Nanobody variants against a Xanthobacter CENP-V/GFA domain-containing protein

The nanobody covered a patch of strands and adjoining loops on a CENP-V/GFA domain-containing protein from Xanthobacter. Valines and a phenylalanine lay there among arginines and acidic side chains. Every structure and binding effect described here was computed, not measured.

Target sequence: MAGNATRFEGGCLCGRLRYRLERVKSAYWCHCTMCRRASGSAALPWVSVAREDVTFVSGTPAVFESSPGVARRFCGNCGSPIVFDMARESDVDVTVGTLDDPDRVRPTHHIWVSSVLHMARDLGAGLPHYDGERPSDL

Starting nanobody, the first baseline: EVQLVESGGRLVRTGGSLRLSCAASGSISSIVVMGWFRQAPGKEREVVALISGKGQRTWHADFVKGRFTISRDNAKNTVYLQMNSLKPEDTAVYYCAALTSTTIGFYWGQGTQVTVSS

The two are predicted to dock like this:
Amino acid sequence: MAGNATRFEGGCLCGRLRYRLERVKSAYWCHCTMCRRASGSAALPWVSVAREDVTFVSGTPAVFESSPGVARRFCGNCGSPIVFDMARESDVDVTVGTLDDPDRVRPTHHIWVSSVLHMARDLGAGLPHYDGERPSDL
Amino acid sequence: EVQLVESGGRLVRTGGSLRLSCAASGSISSIVVMGWFRQAPGKEREVVALISGKGQRTWHADFVKGRFTISRDNAKNTVYLQMNSLKPEDTAVYYCAALTSTTIGFYWGQGTQVTVSS
């Protein structure tokens, strides 16, 4: 229906980028090296949302293409990472930390725990952990 | 705004070859990725191959690996899809697509029909 319960808004640190997510599908923690280097954080929580359900309502993100068809979108003024975008996928991922109301998000699993830092081992204890991507259906 | 125009789709026999072309115009400096998608009747649109906007790095879907090759002519702002060893299941409308630095959504061409006869 109208995605009020699954609708989120968010933006970057400086306020220049604002976005709206119409229907968040799921959430997870990523421990991969690229997420660490892209954010400077030990791990990074994401929500997944269909590409058509993401709108930048103010501002235009900067883009870094880390590999063919893989784009990371961020605020060019303040650096806040916002979107991880694989062109071959119908879903994109959006940073939980840039949501206006991030406590509405409940991550359900961890990915890339083969790269987990010792300091991050207790994040989301009790959730499924995967050495790489979630198996087979991604 | 980016405009994409495909050409080259036609009827070919199983085992044959075909090259598709996609000319880009407009705000082409903002293009981050270009690629080819296809949609067979009654099926969802699926990605076939991708190429970076400036580099020569490419990606191909497993179902076309070894048979299809994406390439780019930067001087002409044109992306190609060389299709070899065509099979009847390759029959679809093929769409050129571009992803820009300014949008999450793709820009699409009008599509070009490829039909592979047995």

Numbering is sequential along each chain and follows no antibody scheme. In the binder's CDR3, Ile104 sat against target Arg51, Val54, Phe56, Arg73 and Val83, while binder Thr100 and Thr103 made backbone hydrogen bonds to target Arg73. CDR1 covered target Val63, Glu65 and Gly69, and CDR2 reached target Ser66 through Pro68, Ala87 and Arg88.

G105P+F106L, in CDR3, scored above the starting design and became the baseline. Gly105 had made no steady contact, whereas proline grazed target Arg51, Glu52 and Val54. Leu106 kept the phenylalanine's contact with target Arg51 but not Ala87, and binder Thr102 eased away from target Thr60. Proline may have stiffened the loop usefully, though neither substitution was tested alone.

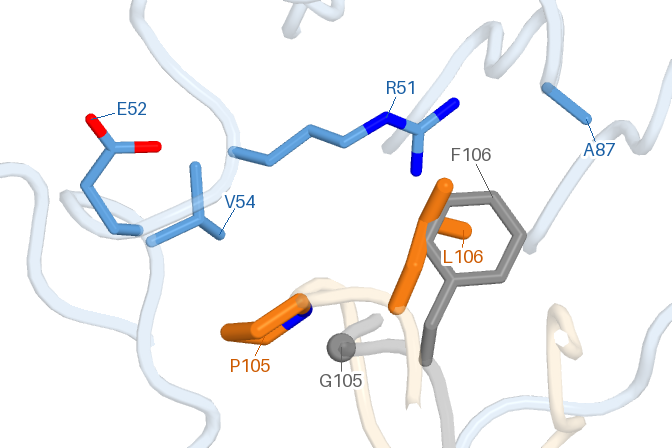
G105P+F106L beside target Arg51, Glu52, Val54 and Ala87, with old side chains gray, new ones orange and target residues blue. Here and below, any dashes link polar atoms that lie close in one sampled model; the discussion ignores those that don't recur across predictions.

S52R+R57Q+S101M+T103V scored far below the baseline. In CDR2, Ser52 had brushed target Glu65 and Arg57 had rested on target Pro68. In CDR3, Ser101 and Thr103 had made backbone hydrogen bonds to target Arg73. The variant could not be placed reliably, so no single cause emerged.

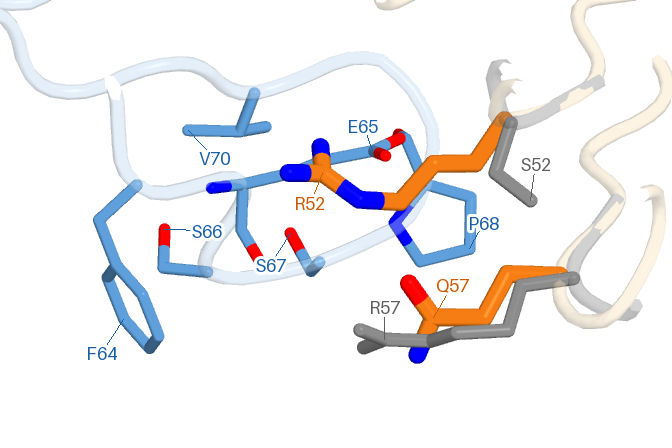
S52R and R57Q laid onto the earlier pose, near target Glu65, Ser66, Ser67 and Pro68.

With R57Y+W59M+T100W+T103Y, the design scored far below the baseline and had no dependable pose. Binder Arg57 and Trp59 had leaned on target Pro68 and Arg88, respectively. Large rings replacing the CDR3 threonines may have disturbed the backbone bonds to target Arg73, but the CDR2 changes could equally have been responsible.

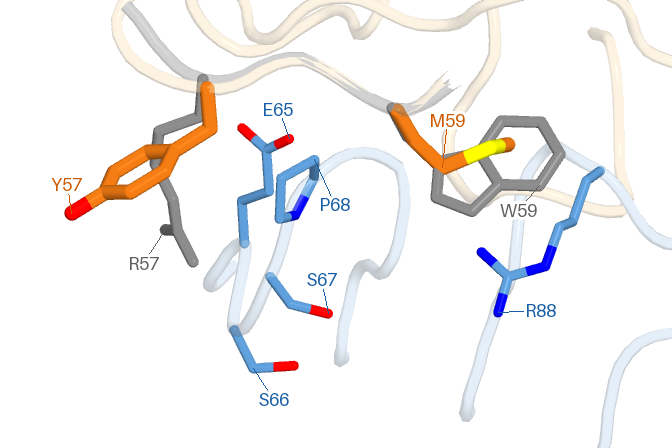
R57Y and W59M overlaid on the earlier pose, with target Glu65 through Pro68 and Arg88.

Q56D+S101T+I104V+L106H scored below the baseline. Position 56 in CDR2 stayed out of contact. Thr101 lacked the serine's backbone bond to target Arg73, Val104 no longer reached target Phe56 or Arg73, and binder Val32 left target Glu65. His106 gained packing and a hydrogen bond at target Ala87, and binder Pro105 settled against target Glu52. The losses apparently outweighed the gains, though they could not be assigned to one substitution.

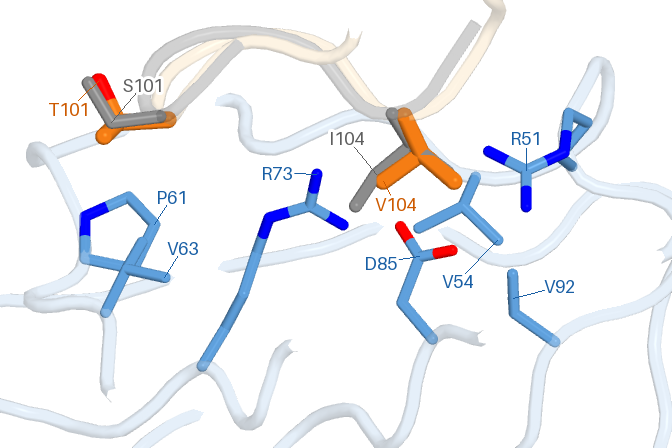
S101T and I104V among target Arg51, Val54, Val63, Arg73 and Val92.

The variant S52R+L99H+T100Y+I104V scored far below the baseline. It altered the CDR3 residues that had met target Ala87, Arg73 and the patch around Val54, and put a long cation where binder Ser52 had skimmed target Glu65. There was no trustworthy pose to show which change mattered.

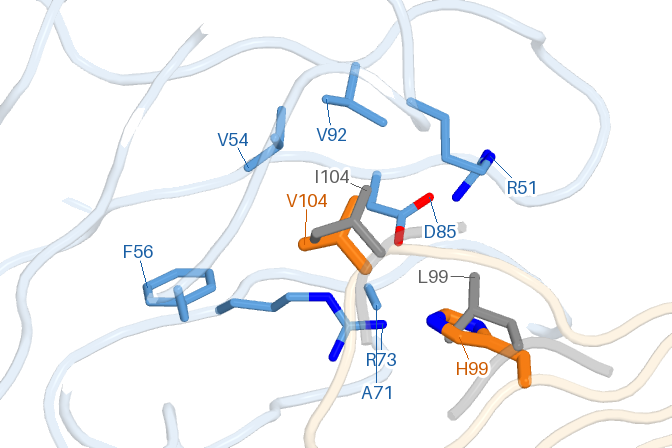
L99H and I104V with target Arg51, Val54, Phe56, Arg73 and Asp85.

S101D alone scored below the baseline. Aspartate kept the serine's contact with target Val63 and its backbone bond to target Arg73, so local contacts did not explain the drop. Elsewhere, binder Leu99 moved from target Ala87 to Asp85 and binder Val32 lost target Glu65, suggesting a less favorable seating.

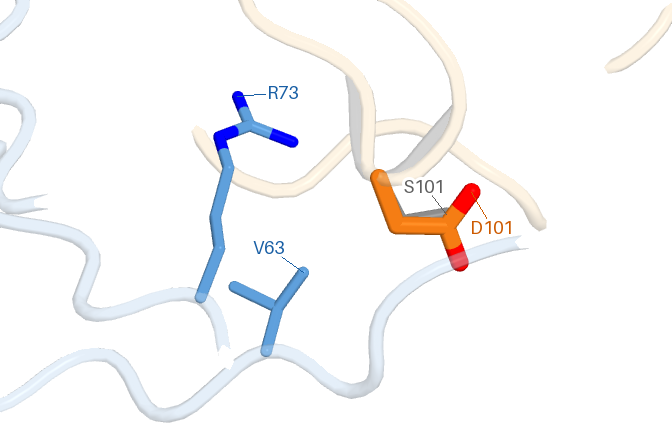
S101D next to target Val63 and Arg73.

L99K scored far below the baseline. This CDR3 leucine had lain against target Ala87, and with lysine there was no credible pose. A charge probably fitted poorly where a nonpolar side chain had met alanine.

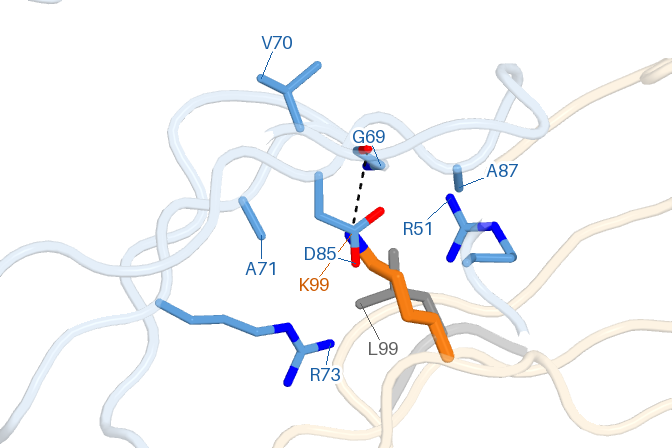
L99K near target Ala71, Arg73, Asp85 and Ala87.

L99R, at the same position, also scored far below the baseline and left the pose unresolved. Although target Asp85 was nearby, neither cation could stand in for leucine, which supported a need for nonpolar packing against target Ala87.

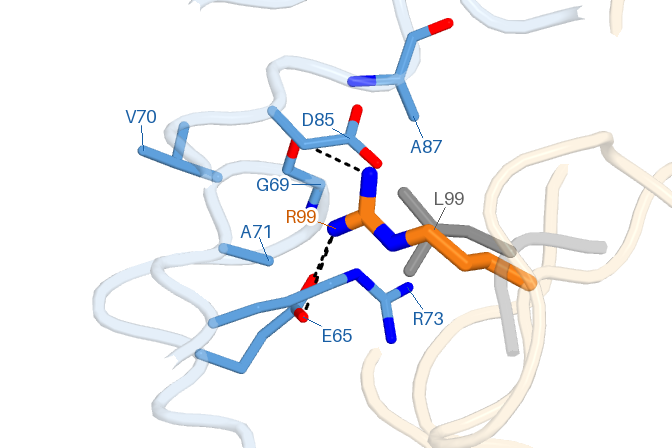
L99R near target Glu65, Arg73, Asp85 and Ala87.

Carrying only T100Y, the nanobody scored below the baseline. The backbone bond to target Arg73 survived, but the ring added no contact, and binder Leu50 and Leu99 both lost target Ala87. The extra bulk may have displaced neighboring parts of the binder.

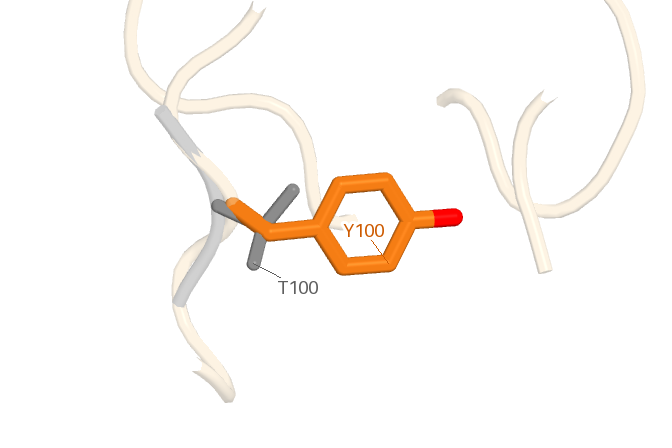
T100Y, with no target residue close enough to be drawn.

V33K+L106E scored far below the baseline. Val33 in CDR1 had covered target Gly69, and Leu106 in CDR3 had lain along target Arg51. Glutamate can pair with arginine, but no reliable complex emerged, perhaps because one or both sites tolerated charge poorly.

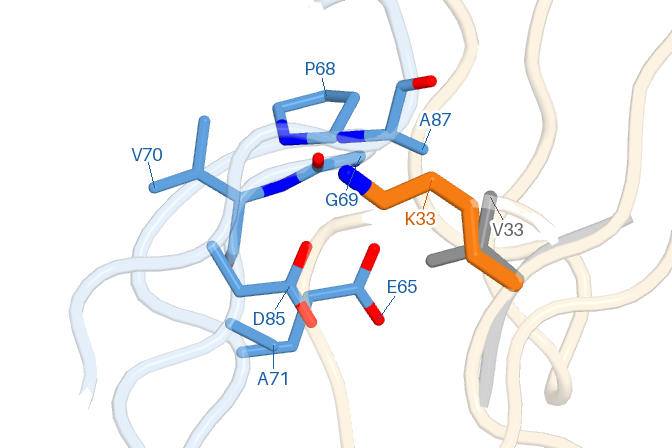
V33K placed on the earlier pose, near target Glu65, Gly69 and Asp85.

On its own, I104V scored above the baseline and was carried forward. Valine, one carbon smaller, kept the backbone bond to target Arg51 and the packing against target Arg51, Val54, Phe56, Arg73 and Val92. Binder Pro105 now pressed on target Glu52, so the shorter side chain may have let the loop sit closer. The earlier declines in variants containing I104V therefore seemed to depend on the accompanying substitutions.

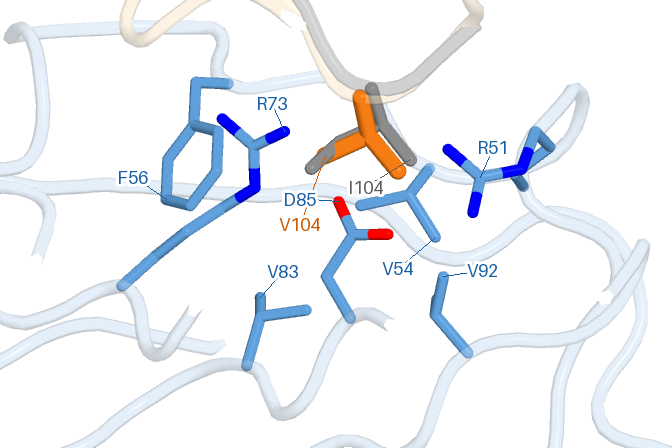
I104V among target Arg51, Val54, Phe56, Arg73 and Val92.

G55T+S101T scored about level with the baseline and was not kept. Position 55 in CDR2 made no steady contact before or after. Thr101 reproduced the serine's packing against target Val63 and its backbone bond to target Arg73.

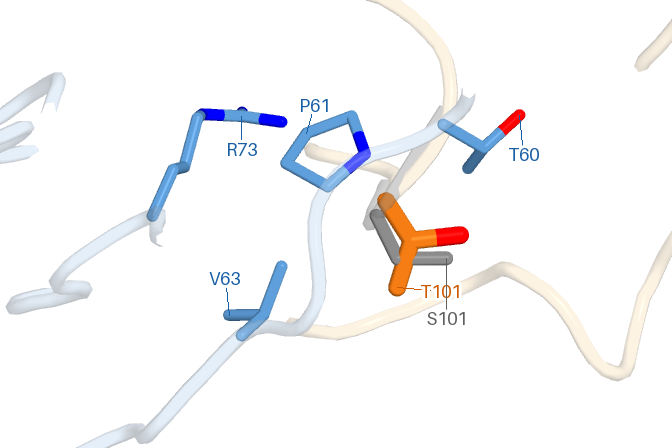
S101T beside target Thr60, Pro61, Val63 and Arg73.

The pair V104G+L106G scored far below the baseline, with no convincing placement. Binder Val104 had filled the patch around target Val54, Phe56 and Val92, and binder Leu106 had flanked target Arg51. Removing both side chains probably emptied that patch and loosened CDR3.

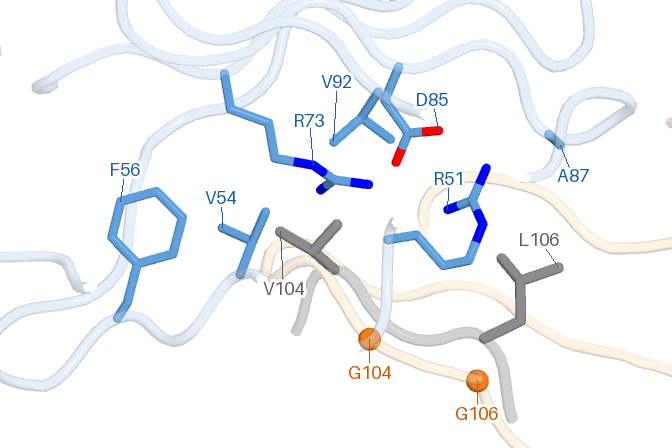
V104G+L106G with target Arg51, Val54, Phe56, Arg73 and Val92.

I28T+V33T+G55T+S101T scored above the baseline and replaced it. Binder Thr33 still covered target Gly69 and added hydrogen bonds to that residue's backbone and to target Glu65. Binder Leu50 moved from target Ala87 to Pro68, binder Trp59 also reached Pro68, and binder Arg57 bonded to the backbone of target Ser66. Positions 28 (CDR1) and 55 made no steady contact, and position 101 kept its contacts. Since G55T+S101T had been neutral, a valine-sized side chain with a hydroxyl at 33 was a plausible explanation, but V33T was never isolated.

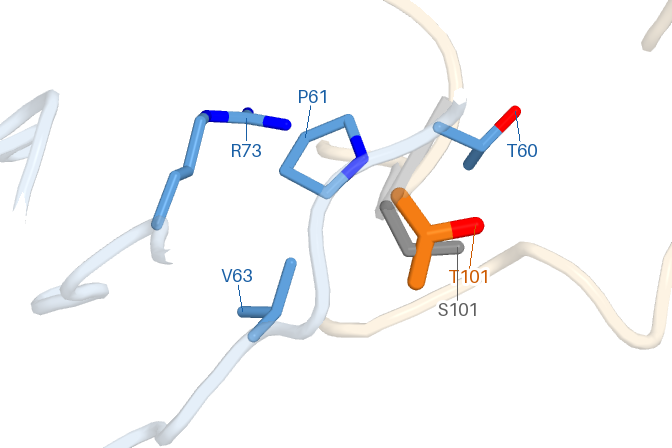
S101T with target Thr60, Pro61, Val63 and Arg73.

T33D+L50D+T102A+L106F scored far below the baseline and gave no dependable complex. Binder Thr33 had bonded to target Glu65, which aspartate might repel, and binder Leu50 had offered target Pro68 a nonpolar surface. In CDR3, Thr102 had only skimmed target Thr60 and Arg73, and Leu106 had met target Arg51. The new acids were plausible but unproven causes.

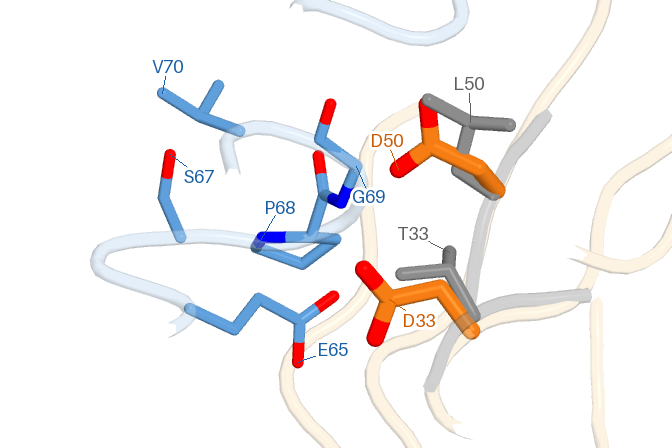
T33D and L50D laid onto the earlier pose, near target Glu65, Pro68 and Gly69.

With W59M+T100D+T101M+L106D, the nanobody scored far below the baseline, and its pose was uncertain. Binder Trp59 had spanned target Pro68 and Arg88, both threonines had made backbone bonds to target Arg73, and binder Leu106 had lain along target Arg51. Acids near those arginines apparently did not offset what was lost, though no single cause could be identified.

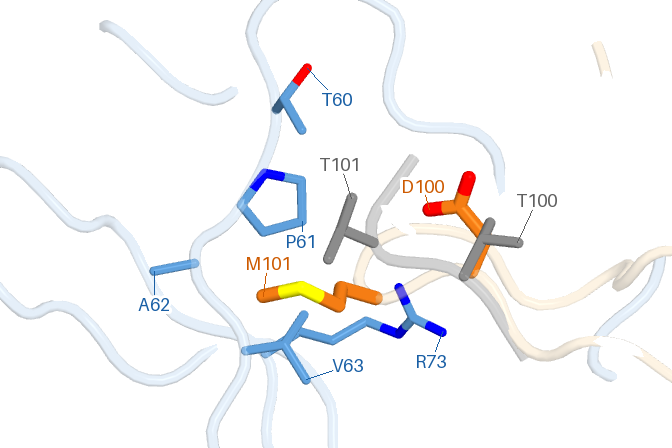
T100D and T101M overlaid on the earlier pose, with target Thr60, Val63 and Arg73.

The best design overall carried I28T+V33T+G55T+S101T+I104V+G105P+F106L. It scored far above the start, and its interface was predicted with moderate confidence.

Final sequence: EVQLVESGGRLVRTGGSLRLSCAASGSTSSIVTMGWFRQAPGKEREVVALISGKTQRTWHADFVKGRFTISRDNAKNTVYLQMNSLKPEDTAVYYCAALTTTTVPLYWGQGTQVTVSS

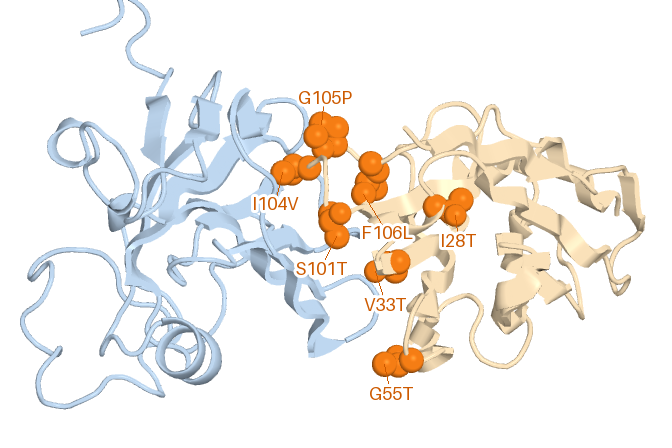
The whole final complex, with the target pale blue, the binder pale orange and side chains that differ from the start as orange spheres.

Against this target, the predictions favored a CDR3 with backbone hydrogen bonds from binder positions 100, 101 and 103 to target Arg73, and from 104 to target Arg51. That loop did best with leucine at 99 against target Ala87, threonine at 100 and 103, serine or threonine at 101, and valine at 104 in the nonpolar patch, followed by proline and leucine along target Arg51. In CDR1, the favored design placed Val32 on target Val63 and a small hydroxyl side chain at 33 beside target Glu65 and Gly69. Its CDR2 kept Ser52 bonded to target Glu65 and Leu50, Arg57 and Trp59 around target Pro68, while Trp59 and framework Val47 met target Arg88. The predictions disfavored cations at binder position 99, tyrosine at 100 and aspartate at 101. On the weaker evidence of combined substitutions, they also argued against charges at 33, 50 or 106 and glycines at 104 and 106.